# Fitting an antibody Fv to an acidic protein surface

The surface covered by this binder is a patch of strands and adjoining loops on a C-type lysozyme inhibitor domain-containing protein from Salipiger sp. IMCC34102. It is rich in acidic side chains, with an arginine and a few small nonpolar residues among them.

Target sequence: MRFSLIVAVTTAFGTAVSADPSFLLDLDARDVTVSTVDYACGEDERIAVEYVNFDTNMLALMPVDGVPRVFVNVLSGSGARYVSGPYEWWSKGDGATLTDLTKDEAAVECTAVDR

Starting Fv: VH: EVQLQESGPSLVKPSQTLSLTCSVTGDTKKSASYSWIRKFPGNKLEYMGYIKKDGYTAYHPSLKSRISITRDTSKNQYYLQLNSVTTEDTATYYCASRLDMVWGAGTTVTVSS VL: DIVLTQSPATLSVTPGDSVSLSCRASQSVFRQLHWYQQKSHESPRLLIKYATERLSGIPSRFSGSGSGTDFTLSINSVETEDFGMYFCQQLYFYPHTFGGGTKLEIK

Co-folded model of the target and the binder:
């Protein structure tokens, strides 16, 4: 069973199957800044992080254990802090860390490679 | 530096469980993350999954319901278990270090009645 | 899943020829791409990591280039020991998929 969110929905709102989101952002029509930084992380793993900024949105796109994730910028006193589910990506200068906030583990240390 | 050797049965019957062992020697302090990869007849390679130092595992989605990768840190051994095999699981199985992608010699497993 | 398409499927050459092997990804994998060689009766050997970084001990006649979706492995002056299978692998998205391979064989 995939999901049945509609269980609580009245038949008056049993609108047609809506596979598409109601809110769409047309990035081609916006002033978008995109930059990519390659990082060396932990045991010599490499990840490419794509930073996408448009309007008031600041995103970091990266894989975590091979699974693509969108990280959203949040307030920070220093550097840039991004979150995606249980994960936090913190970047400052050439350094960054990836932390699973549900675990008491050391953050994975990353360093930017290639300028 | 790191050397890997796969071991296990060369013949497994359909519906049974395939169990393989990867024995790791050499400079094992450098990496504790290891992968299982298989090569089908016809040279198609499939990344089956991996296990990290902390025990985290990730599996190929098509195998997720029947694969298990485990480790015994005291023996520097890593294990592949694949349940409910069919003839389509006939392949050469490799373990590899995740860091340097140093591959073991491989072990050929035939699934046949 | 990211599909890697390698071409040509077979490359027949005479020792001394220079060749280029192509790997194309179905979407950008940035530079997260490895090249492997597998000779008959041997396990795969990593030649090039992260698209361009040749491993220590790999002959300088091997080089890699590209980023994003288009990648090339070049072999200058093929030697008889170079014949075999060549695979690319992407490591940006899980599962880490492989290309179908290019067979380099003697003409």
């Amino acid at each position: 069973m995939r999901f049945s969110l509609i269980v609580a929905v009245t038949t008056a709102f049993g609108t047609a199957v809506s596979a598409d989101p109601s809110f769409l952002l047309d990035l081609d029509a916006r002033d978008v800044t995109v930059s990519t930084v390659d990082y060396a992380c932990g045991e010599d793993e490499r990840i490419a992080v794509e930073y996408v900024n448009f309007d008031t949105n600041m995103l970091a796109l990266m894989p975590v254990d091979g699974v693509p994730r969108v990280f959203v910028n949040v307030l920070s006193g220093s550097g840039a802090r991004y979150v995606s589910g249980p994960y936090e990506w913190w970047s400052k200068g050439d350094g960054a860390t990836l932390t699973d906030l549900t675990k008491d583990e050391a953050a994975v240390e990353c360093t930017a490679v290639d300028r | 530096e790191v050397q890997l050797q796969e071991s296990g049965p060369s013949l497994v019957k359909p519906s049974q469980t395939l169990s393989l062992t990867c024995s790791v020697t050499g400079d094992t302090k450098k990496s504790a993350s290891y992968s299982w990869i298989r090569k089908f007849p016809g040279n198609k390679l499939e990344y089956m999954g991996y296990i990290k130092k902390d025990g985290y595992t990730a599996y190929h989605p098509s195998l997720k319901s029947r694969i298990s990768i485990t480790r015994d840190t005291s023996k520097n051994q890593y294990y592949l278990q694949l349940n409910s095999v069919t003839t389509e699981d006939t392949a050469t199985y490799y373990c590899a270090s995740r860091l340097d992608m140093v591959w073991g010699a491989g072990t050929t497993v035939t699934v046949s009645s | 899943d990211i599909v890697l398409t390698q071409s040509p499927a077979t490359l027949s050459v005479t020792p001394g020829d220079s060749v280029s092997l192509s790997c194309r990804a179905s979407q950008s994998v940035f530079r997260q791409l490895h090249w492997y060689q597998q000779k008959s009766h041997e396990s795969p050997r990593l030649l090039i990591k992260y698209a361009t970084e040749r491993l220590s001990g790999i002959p300088s006649r091997f080089s890699g280039s590209g980023s994003g979706t288009d990648f090339t492995l070049s072999i200058n002056s093929v030697e008889t020991e170079d014949f075999g299978m060549y695979f690319c692998q992407q490591l940006y998205f899980y599962p880490h998929t492989f290309g179908g391979g290019t067979k380099l064989e003697i003409k």

Numbering is sequential along each chain and follows no antibody scheme. Binder residues are labelled heavy or light. At the start, the heavy chain faces the target's E43, E45 and D65, while the light chain reaches across its strands from T36 to A48 and on to P63, G66 and P68.

Every structure and every effect on binding described here is computed, not measured. Each round mutates the best design so far and is compared with it.

## Round 1: light Q32Y and F93L

Light Q32 in CDR-L1 rests against target R46, and light F93 in CDR-L3 lies on target P68. Changing both is predicted to impair binding severely, and the starting design is kept. The model cannot place the variant reliably. A tyrosine may be too bulky beside R46, but the two effects cannot be separated.

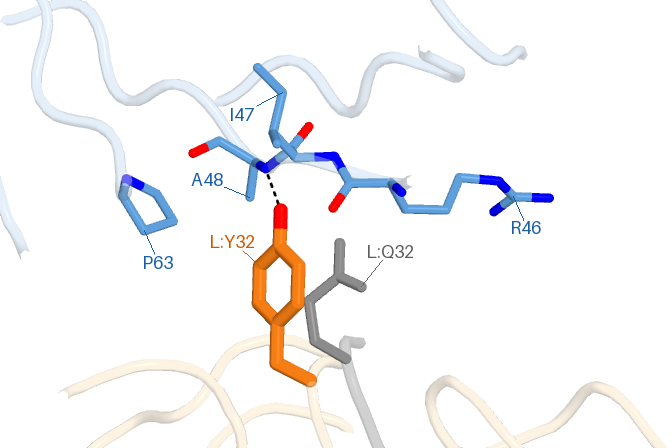
Light Q32Y near target R46, I47, A48 and P63, with the old side chain gray, the new one orange and target residues blue. These views use one predicted model apiece and draw its polar contacts as dashes; the discussion ignores those that don't recur across predictions.

## Round 2: heavy D54N and light R31K

Heavy D54 in CDR-H2 sits near the like charge of target E105, while light R31 forms a salt bridge with target D38. The variant scores about level with the starting design, which stays. Heavy N54 has no lasting contact, and light K31 only grazes D38. Relieved repulsion may offset a weakened ion pair, or neither may matter much.

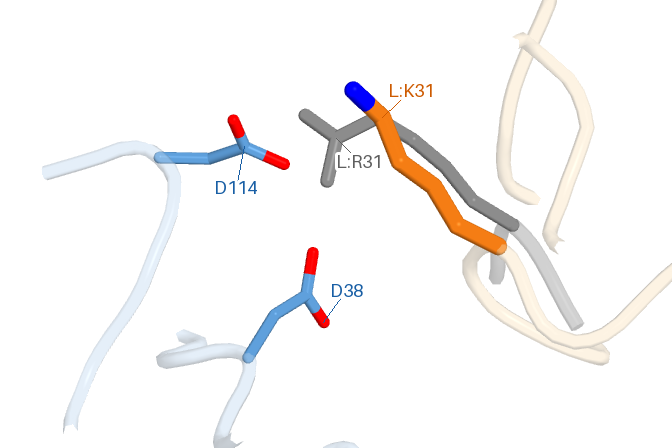
Light R31K with target D38 and D114.

## Round 3: heavy S31R and light F30Y

Heavy S31 in CDR-H1 brushes target E43, and light F30 covers target T36 and A48. The pair scores below the starting design and is dropped. No dependable complex emerges. Arginine looks suited to E43, but its bulk, or the added hydroxyl on the light-chain ring, may be hard to accommodate.

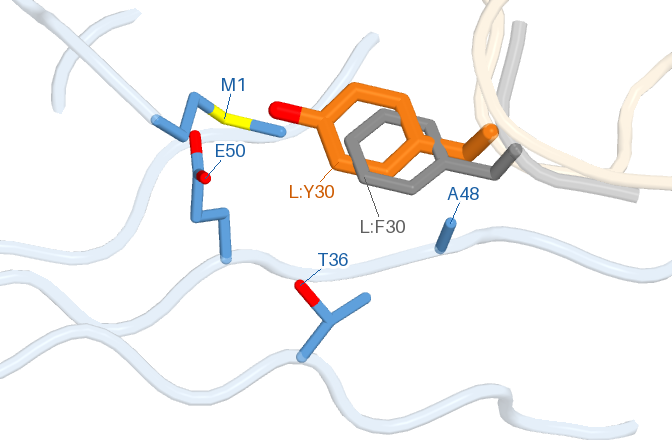
Light F30Y with target T36, A48 and E50.

## Round 4: heavy L99F, light Y92T and light F93L

Heavy L99 in CDR-H3 leans on target E43. Light Y92 hydrogen-bonds to the backbone of target A48 and packs against A48 and P63, while light F93 covers target P68. Predicted binding falls sharply, so the mutations are discarded. The binding mode is uncertain, but removing neighbouring aromatic rings plausibly leaves the prolines poorly covered.

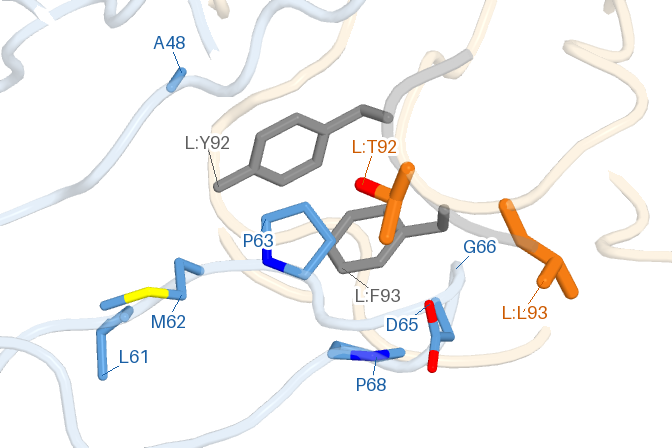
Light Y92T and F93L with target A48, P63 and P68.

## Round 5: light Q32E and F93W

These mutations put a charge where light Q32 meets target R46 and a larger ring where light F93 meets target P68. The variant scores far below the starting design and is set aside. Its placement is unresolved. Glutamate could pair with R46, yet burying it on an acidic surface may be costly, and tryptophan may not fit.

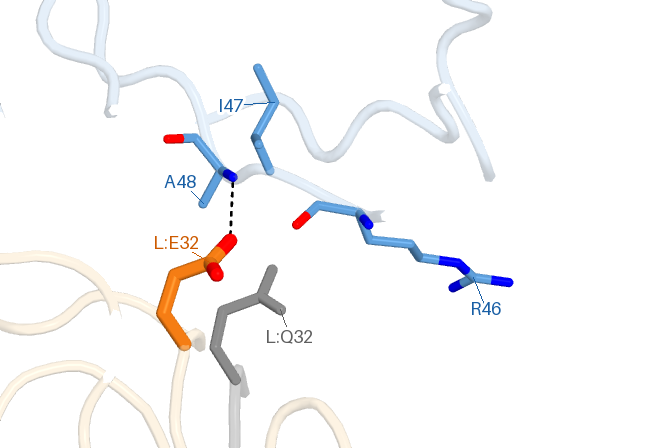
Light Q32E with target R46, I47 and A48.

## Round 6: heavy K52R, heavy R98L and light Y50K

Heavy K52 and R98 form salt bridges with target D65 and E45, respectively. Light Y50 in CDR-L2 lies against target R46 and hydrogen-bonds to the backbone of D44 and R46. Together the mutations are predicted to impair binding greatly, and none is kept. With no trustworthy structure, likely causes are the lost charge at heavy 98 and a lysine facing the positive R46.

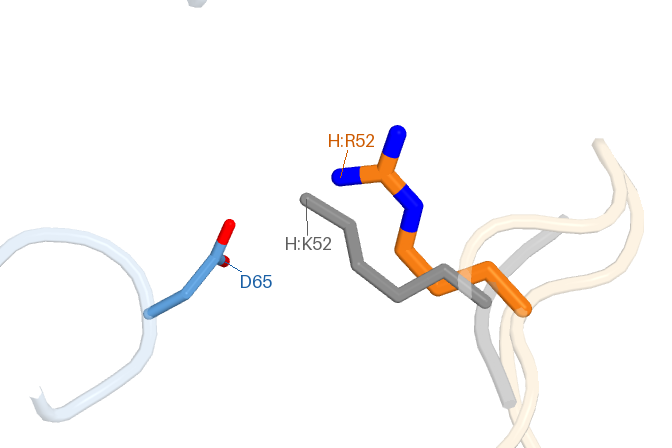
Heavy K52R near target D65, with the variant laid onto the earlier design's pose.

## Round 7: heavy S33H and light R31N

Heavy S33 makes no consistent contact, whereas light R31 pairs with target D38. This variant scores far below the starting design, which remains the best design so far. The model settles on no clear arrangement. Asparagine cannot keep the salt bridge, but histidine crowding a small site is also a possible cause.

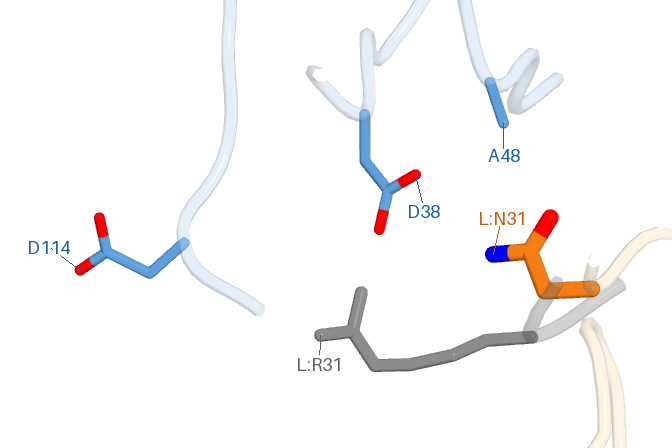
Light R31N with target D38, A48 and D114.

## Round 8: light Q32L and H96Y

Light Q32 touches target R46, and light H96 in CDR-L3 has no regular partner. The two mutations are predicted to improve binding greatly, and both are carried forward.

Light L32 now packs against target I47 as well as R46, and light Y96 just reaches target D65 and G66. Elsewhere, heavy Y50 gains a hydrogen bond to the D65 backbone, and light F93 extends onto target P63. Leucine probably suits the nonpolar stem of R46 and the adjacent isoleucine, though the credit belongs to the pair.

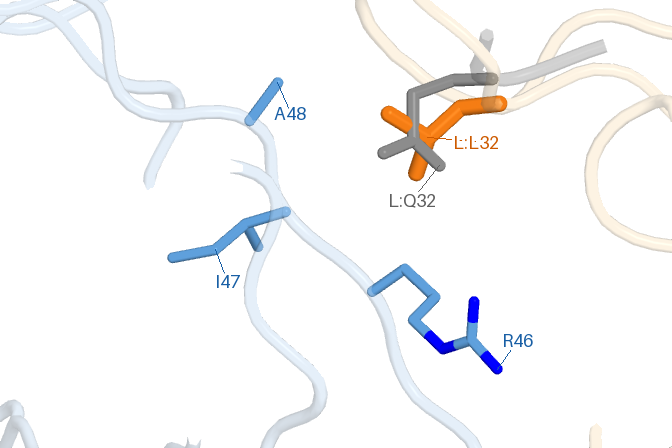
Light Q32L with target R46, I47 and A48.

## Round 9: light Y50K, F93Y and Y96F

Light Y50 rests on target R46 and bonds to the D44 backbone, light F93 spans target P63 and P68, and light Y96 skims target D65 and G66. The triple mutant scores far below the round 8 design and is dropped. It cannot be positioned with confidence. Lysine at light 50 recurs from round 6, which suggests repulsion from R46 without isolating it.

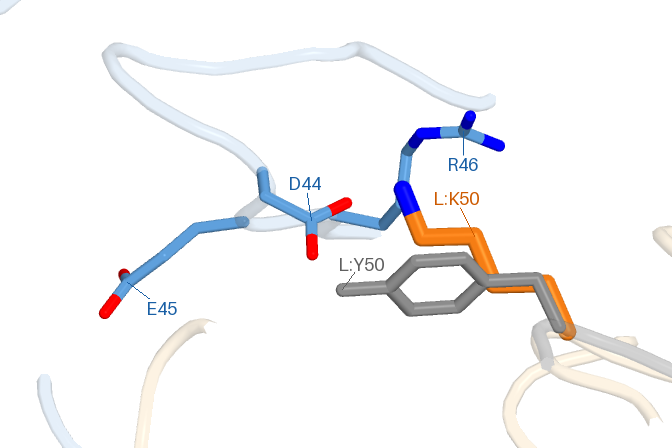
Light Y50K near target D44, E45 and R46, with the variant laid onto the earlier design's pose.

## Round 10: heavy Y56N and light L32F

Heavy Y56 in CDR-H2 lies against target D65, and light L32 against target R46 and I47. A large loss of binding is predicted, so the round 8 design stands. No reliable structure results. As in round 1, an aromatic ring may overfill light 32, although shrinking heavy 56 could also contribute.

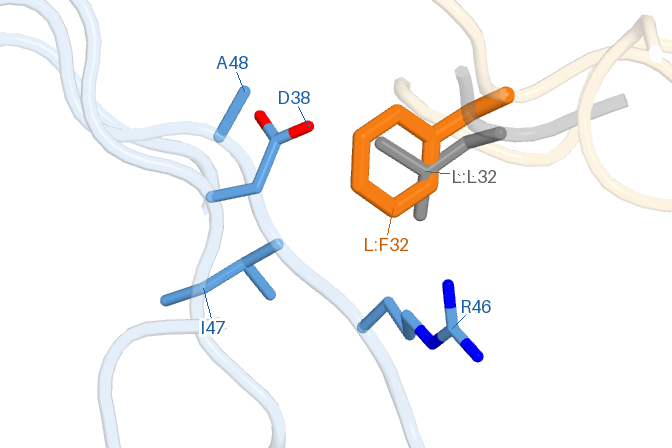
Light L32F with target R46, I47 and A48.

## Round 11: heavy Y50F and light E53V

Heavy Y50 hydrogen-bonds to the backbone of target D65, and light E53 in CDR-L2 forms a salt bridge with target R46. Replacing them is predicted to impair binding severely, and neither change is kept. The complex is poorly defined. Each mutation removes a polar group that had a partner, so either loss could be responsible.

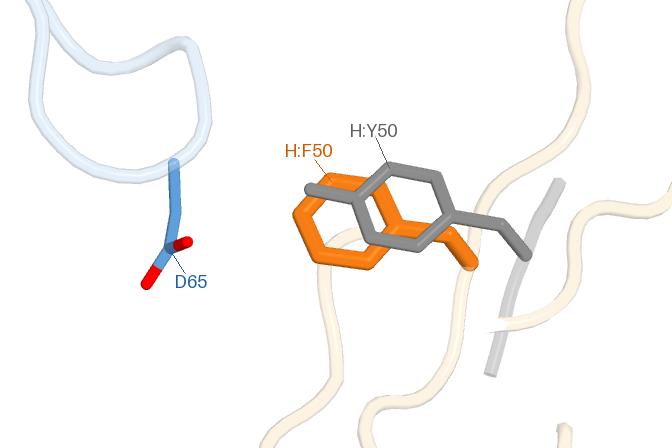
Heavy Y50F with target D65.

## Round 12: heavy Y50R and light Y94A

Heavy Y50 bonds to the target D65 backbone. Light Y94 packs on target G66 and shares a backbone-to-backbone hydrogen bond with it. The variant scores above the round 8 design and becomes the best design so far.

Heavy R50 forms salt bridges with target E45 and D65, a good chemical match for this acidic region. Light A94 keeps the G66 contacts, so the ring appears dispensable there. Light Y96 now packs against G66, while light Y92 loses its bond to target A48. The new ion pairs are a plausible source of the gain, but are not tested alone.

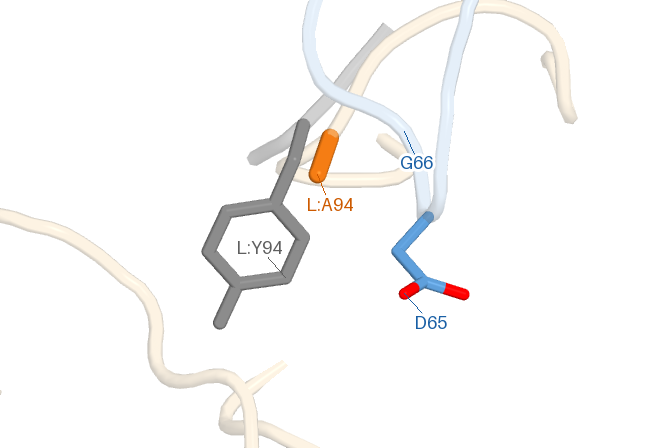
Light Y94A with target D65 and G66.

## Round 13: heavy Y56M, light L32I and light Y50H

Heavy Y56 touches target D65, light L32 touches target R46 and I47, and light Y50 rests on R46. Predicted binding is essentially unchanged, and the round 12 design stays.

Heavy M56 leaves D65 and faintly contacts target K103. Light I32 preserves the leucine's packing, light H50 packs on R46 and hydrogen-bonds to it, and light Y92 regains its bond to target A48. These substitutions appear tolerated, though gains and losses may cancel.

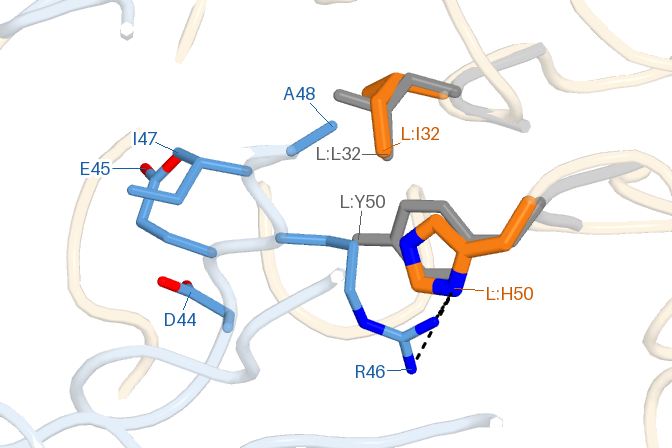
Light L32I and Y50H with target D44, R46 and I47.

## Round 14: light Y50D and F93L

Light Y50 lies on target R46, and light F93 on target P63 and P68. The variant scores below the round 12 design and is not kept. Light D50 still packs on R46 and adds a salt bridge, while light L93 retains both prolines. These contacts do not explain the decline. Perhaps an ion pair cannot replace a ring here, especially so near target D44 and E45.

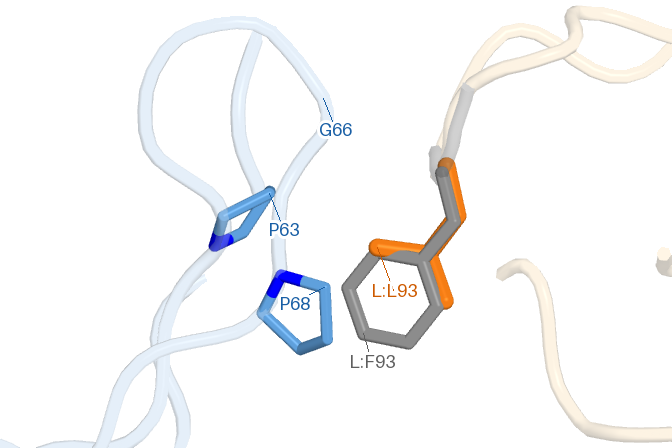
Light F93L with target P63, G66 and P68.

## Round 15: heavy S33G and light F30L

Heavy S33 now lightly touches target E45, and light F30 covers target T36, A48 and E50. Trimming both is predicted to impair binding greatly, so the round 12 design remains. The model finds no convincing fit. Leucine may cover the strands less well than phenylalanine, and glycine may loosen CDR-H1.

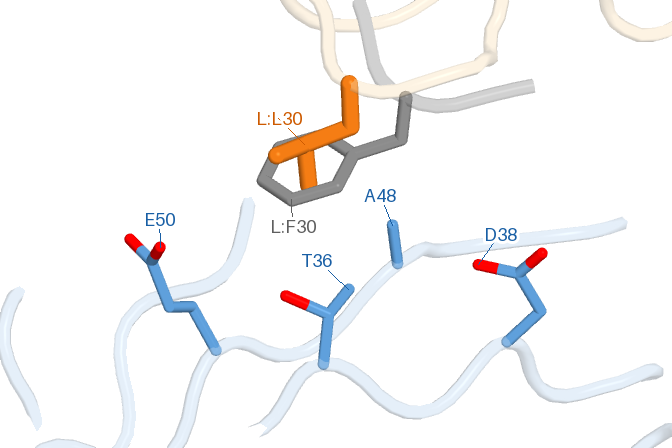
Light F30L with target T36, A48 and E50.

## Round 16: heavy L99R, light R31Y and light F93L

Heavy L99 packs on target D44. Light R31 pairs with target D38 but also presses against the like-charged target R115, and light F93 covers target P63 and P68. The combination is predicted to improve binding, and all three mutations are carried forward.

Heavy R99 packs on target D44 and E45 and forms a salt bridge with E45. Heavy R98 switches from E45 to D44, heavy K30 meets target E43, and heavy D100 no longer sits close to D44. Light Y31 gives up the D38 bridge but packs on R115 without repulsion. Better charge matching probably explains the gain. Light L93 keeps both proline contacts, so its presence in rounds 1, 4 and 14 need not have caused those declines.

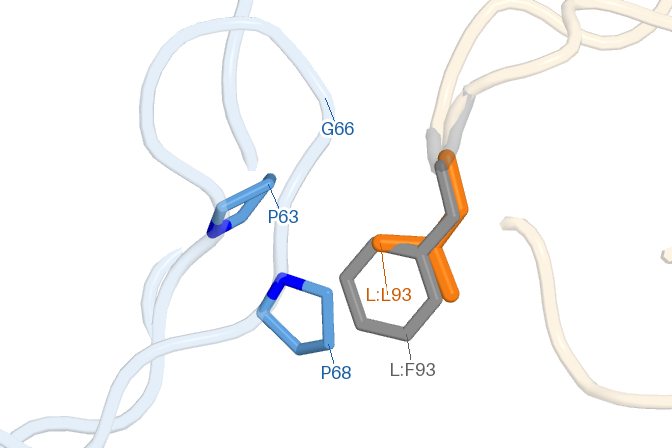
Light F93L with target P63, G66 and P68.

## Round 17: heavy K30E, heavy R98K and light Y50T

Heavy K30 rests on target E43, and heavy R98 pairs with target D44. Light Y50 packs on target R46 and bonds to the D44 backbone and, through backbone, to target R115. The variant scores far below the round 16 design and is discarded.

Heavy E30 and K98 hardly reach their former partners. Light T50 keeps its R46 and R115 contacts and adds a hydrogen bond to R115, but loses D44. A weakened hold on the acidic E43–D44 loop is the likely cost.

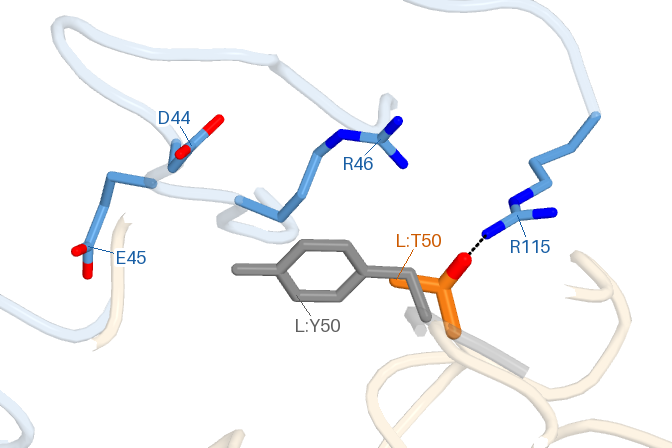
Light Y50T with target D44, R46 and R115.

## Round 18: heavy K30Y and light Y50R

Heavy K30 contacts target E43, while light Y50 links target D44, R46 and R115. Predicted binding drops steeply, and the round 16 design is retained. The variant has no well-defined placement. An arginine near R46 and R115 would probably be repelled, and the other mutation removes a positive charge beside E43.

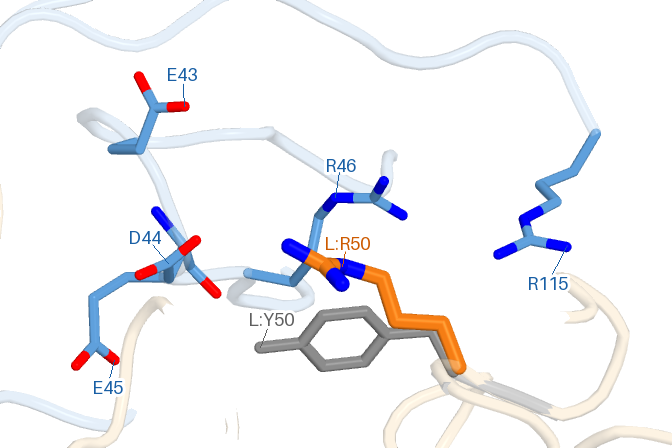
Light Y50R near target D44, R46 and R115, with the variant laid onto the earlier design's pose.

## The final design

The best design overall comes from round 16. It carries heavy Y50R and L99R with light R31Y, Q32L, F93L, Y94A and H96Y. It scores far above the starting design, and its interface is modelled with confidence.

Final Fv: VH: EVQLQESGPSLVKPSQTLSLTCSVTGDTKKSASYSWIRKFPGNKLEYMGRIKKDGYTAYHPSLKSRISITRDTSKNQYYLQLNSVTTEDTATYYCASRRDMVWGAGTTVTVSS VL: DIVLTQSPATLSVTPGDSVSLSCRASQSVFYLLHWYQQKSHESPRLLIKYATERLSGIPSRFSGSGSGTDFTLSINSVETEDFGMYFCQQLYLAPYTFGGGTKLEIK

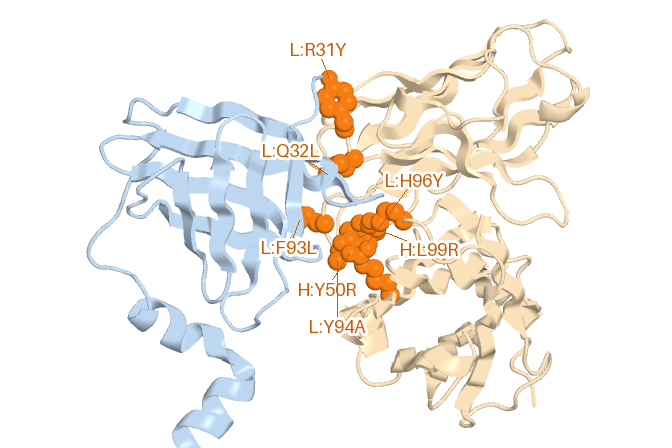
The final complex, with the target pale blue, the binder pale orange and side chains that differ from the start as orange spheres.

## What this target wants from a binder

The predictions favor positive charge on the heavy chain. Heavy R50 and R99 pair with target E45, heavy R98 with D44, and heavy K52 with D65, while heavy K30 rests on E43 and heavy Y56 on D65.

Around target R46 and R115, they favor neutral packing groups and one well-placed acid: tyrosine at light 31, leucine or isoleucine at light 32, tyrosine or possibly histidine at light 50, and glutamate at light 53. Light F30 covers the neighbouring strands. In CDR-L3, light Y92 and a leucine or phenylalanine at light 93 cover the target's prolines, while light A94 and Y96 hydrogen-bond to the backbone of target G66.

The predictions argue against lysine, arginine or short polar side chains at light 50, aromatic rings or glutamate at light 32, replacing light F30, and removing positive charge opposite the acidic loop. Because every mutation is tested alongside others, these preferences are inferences from combinations.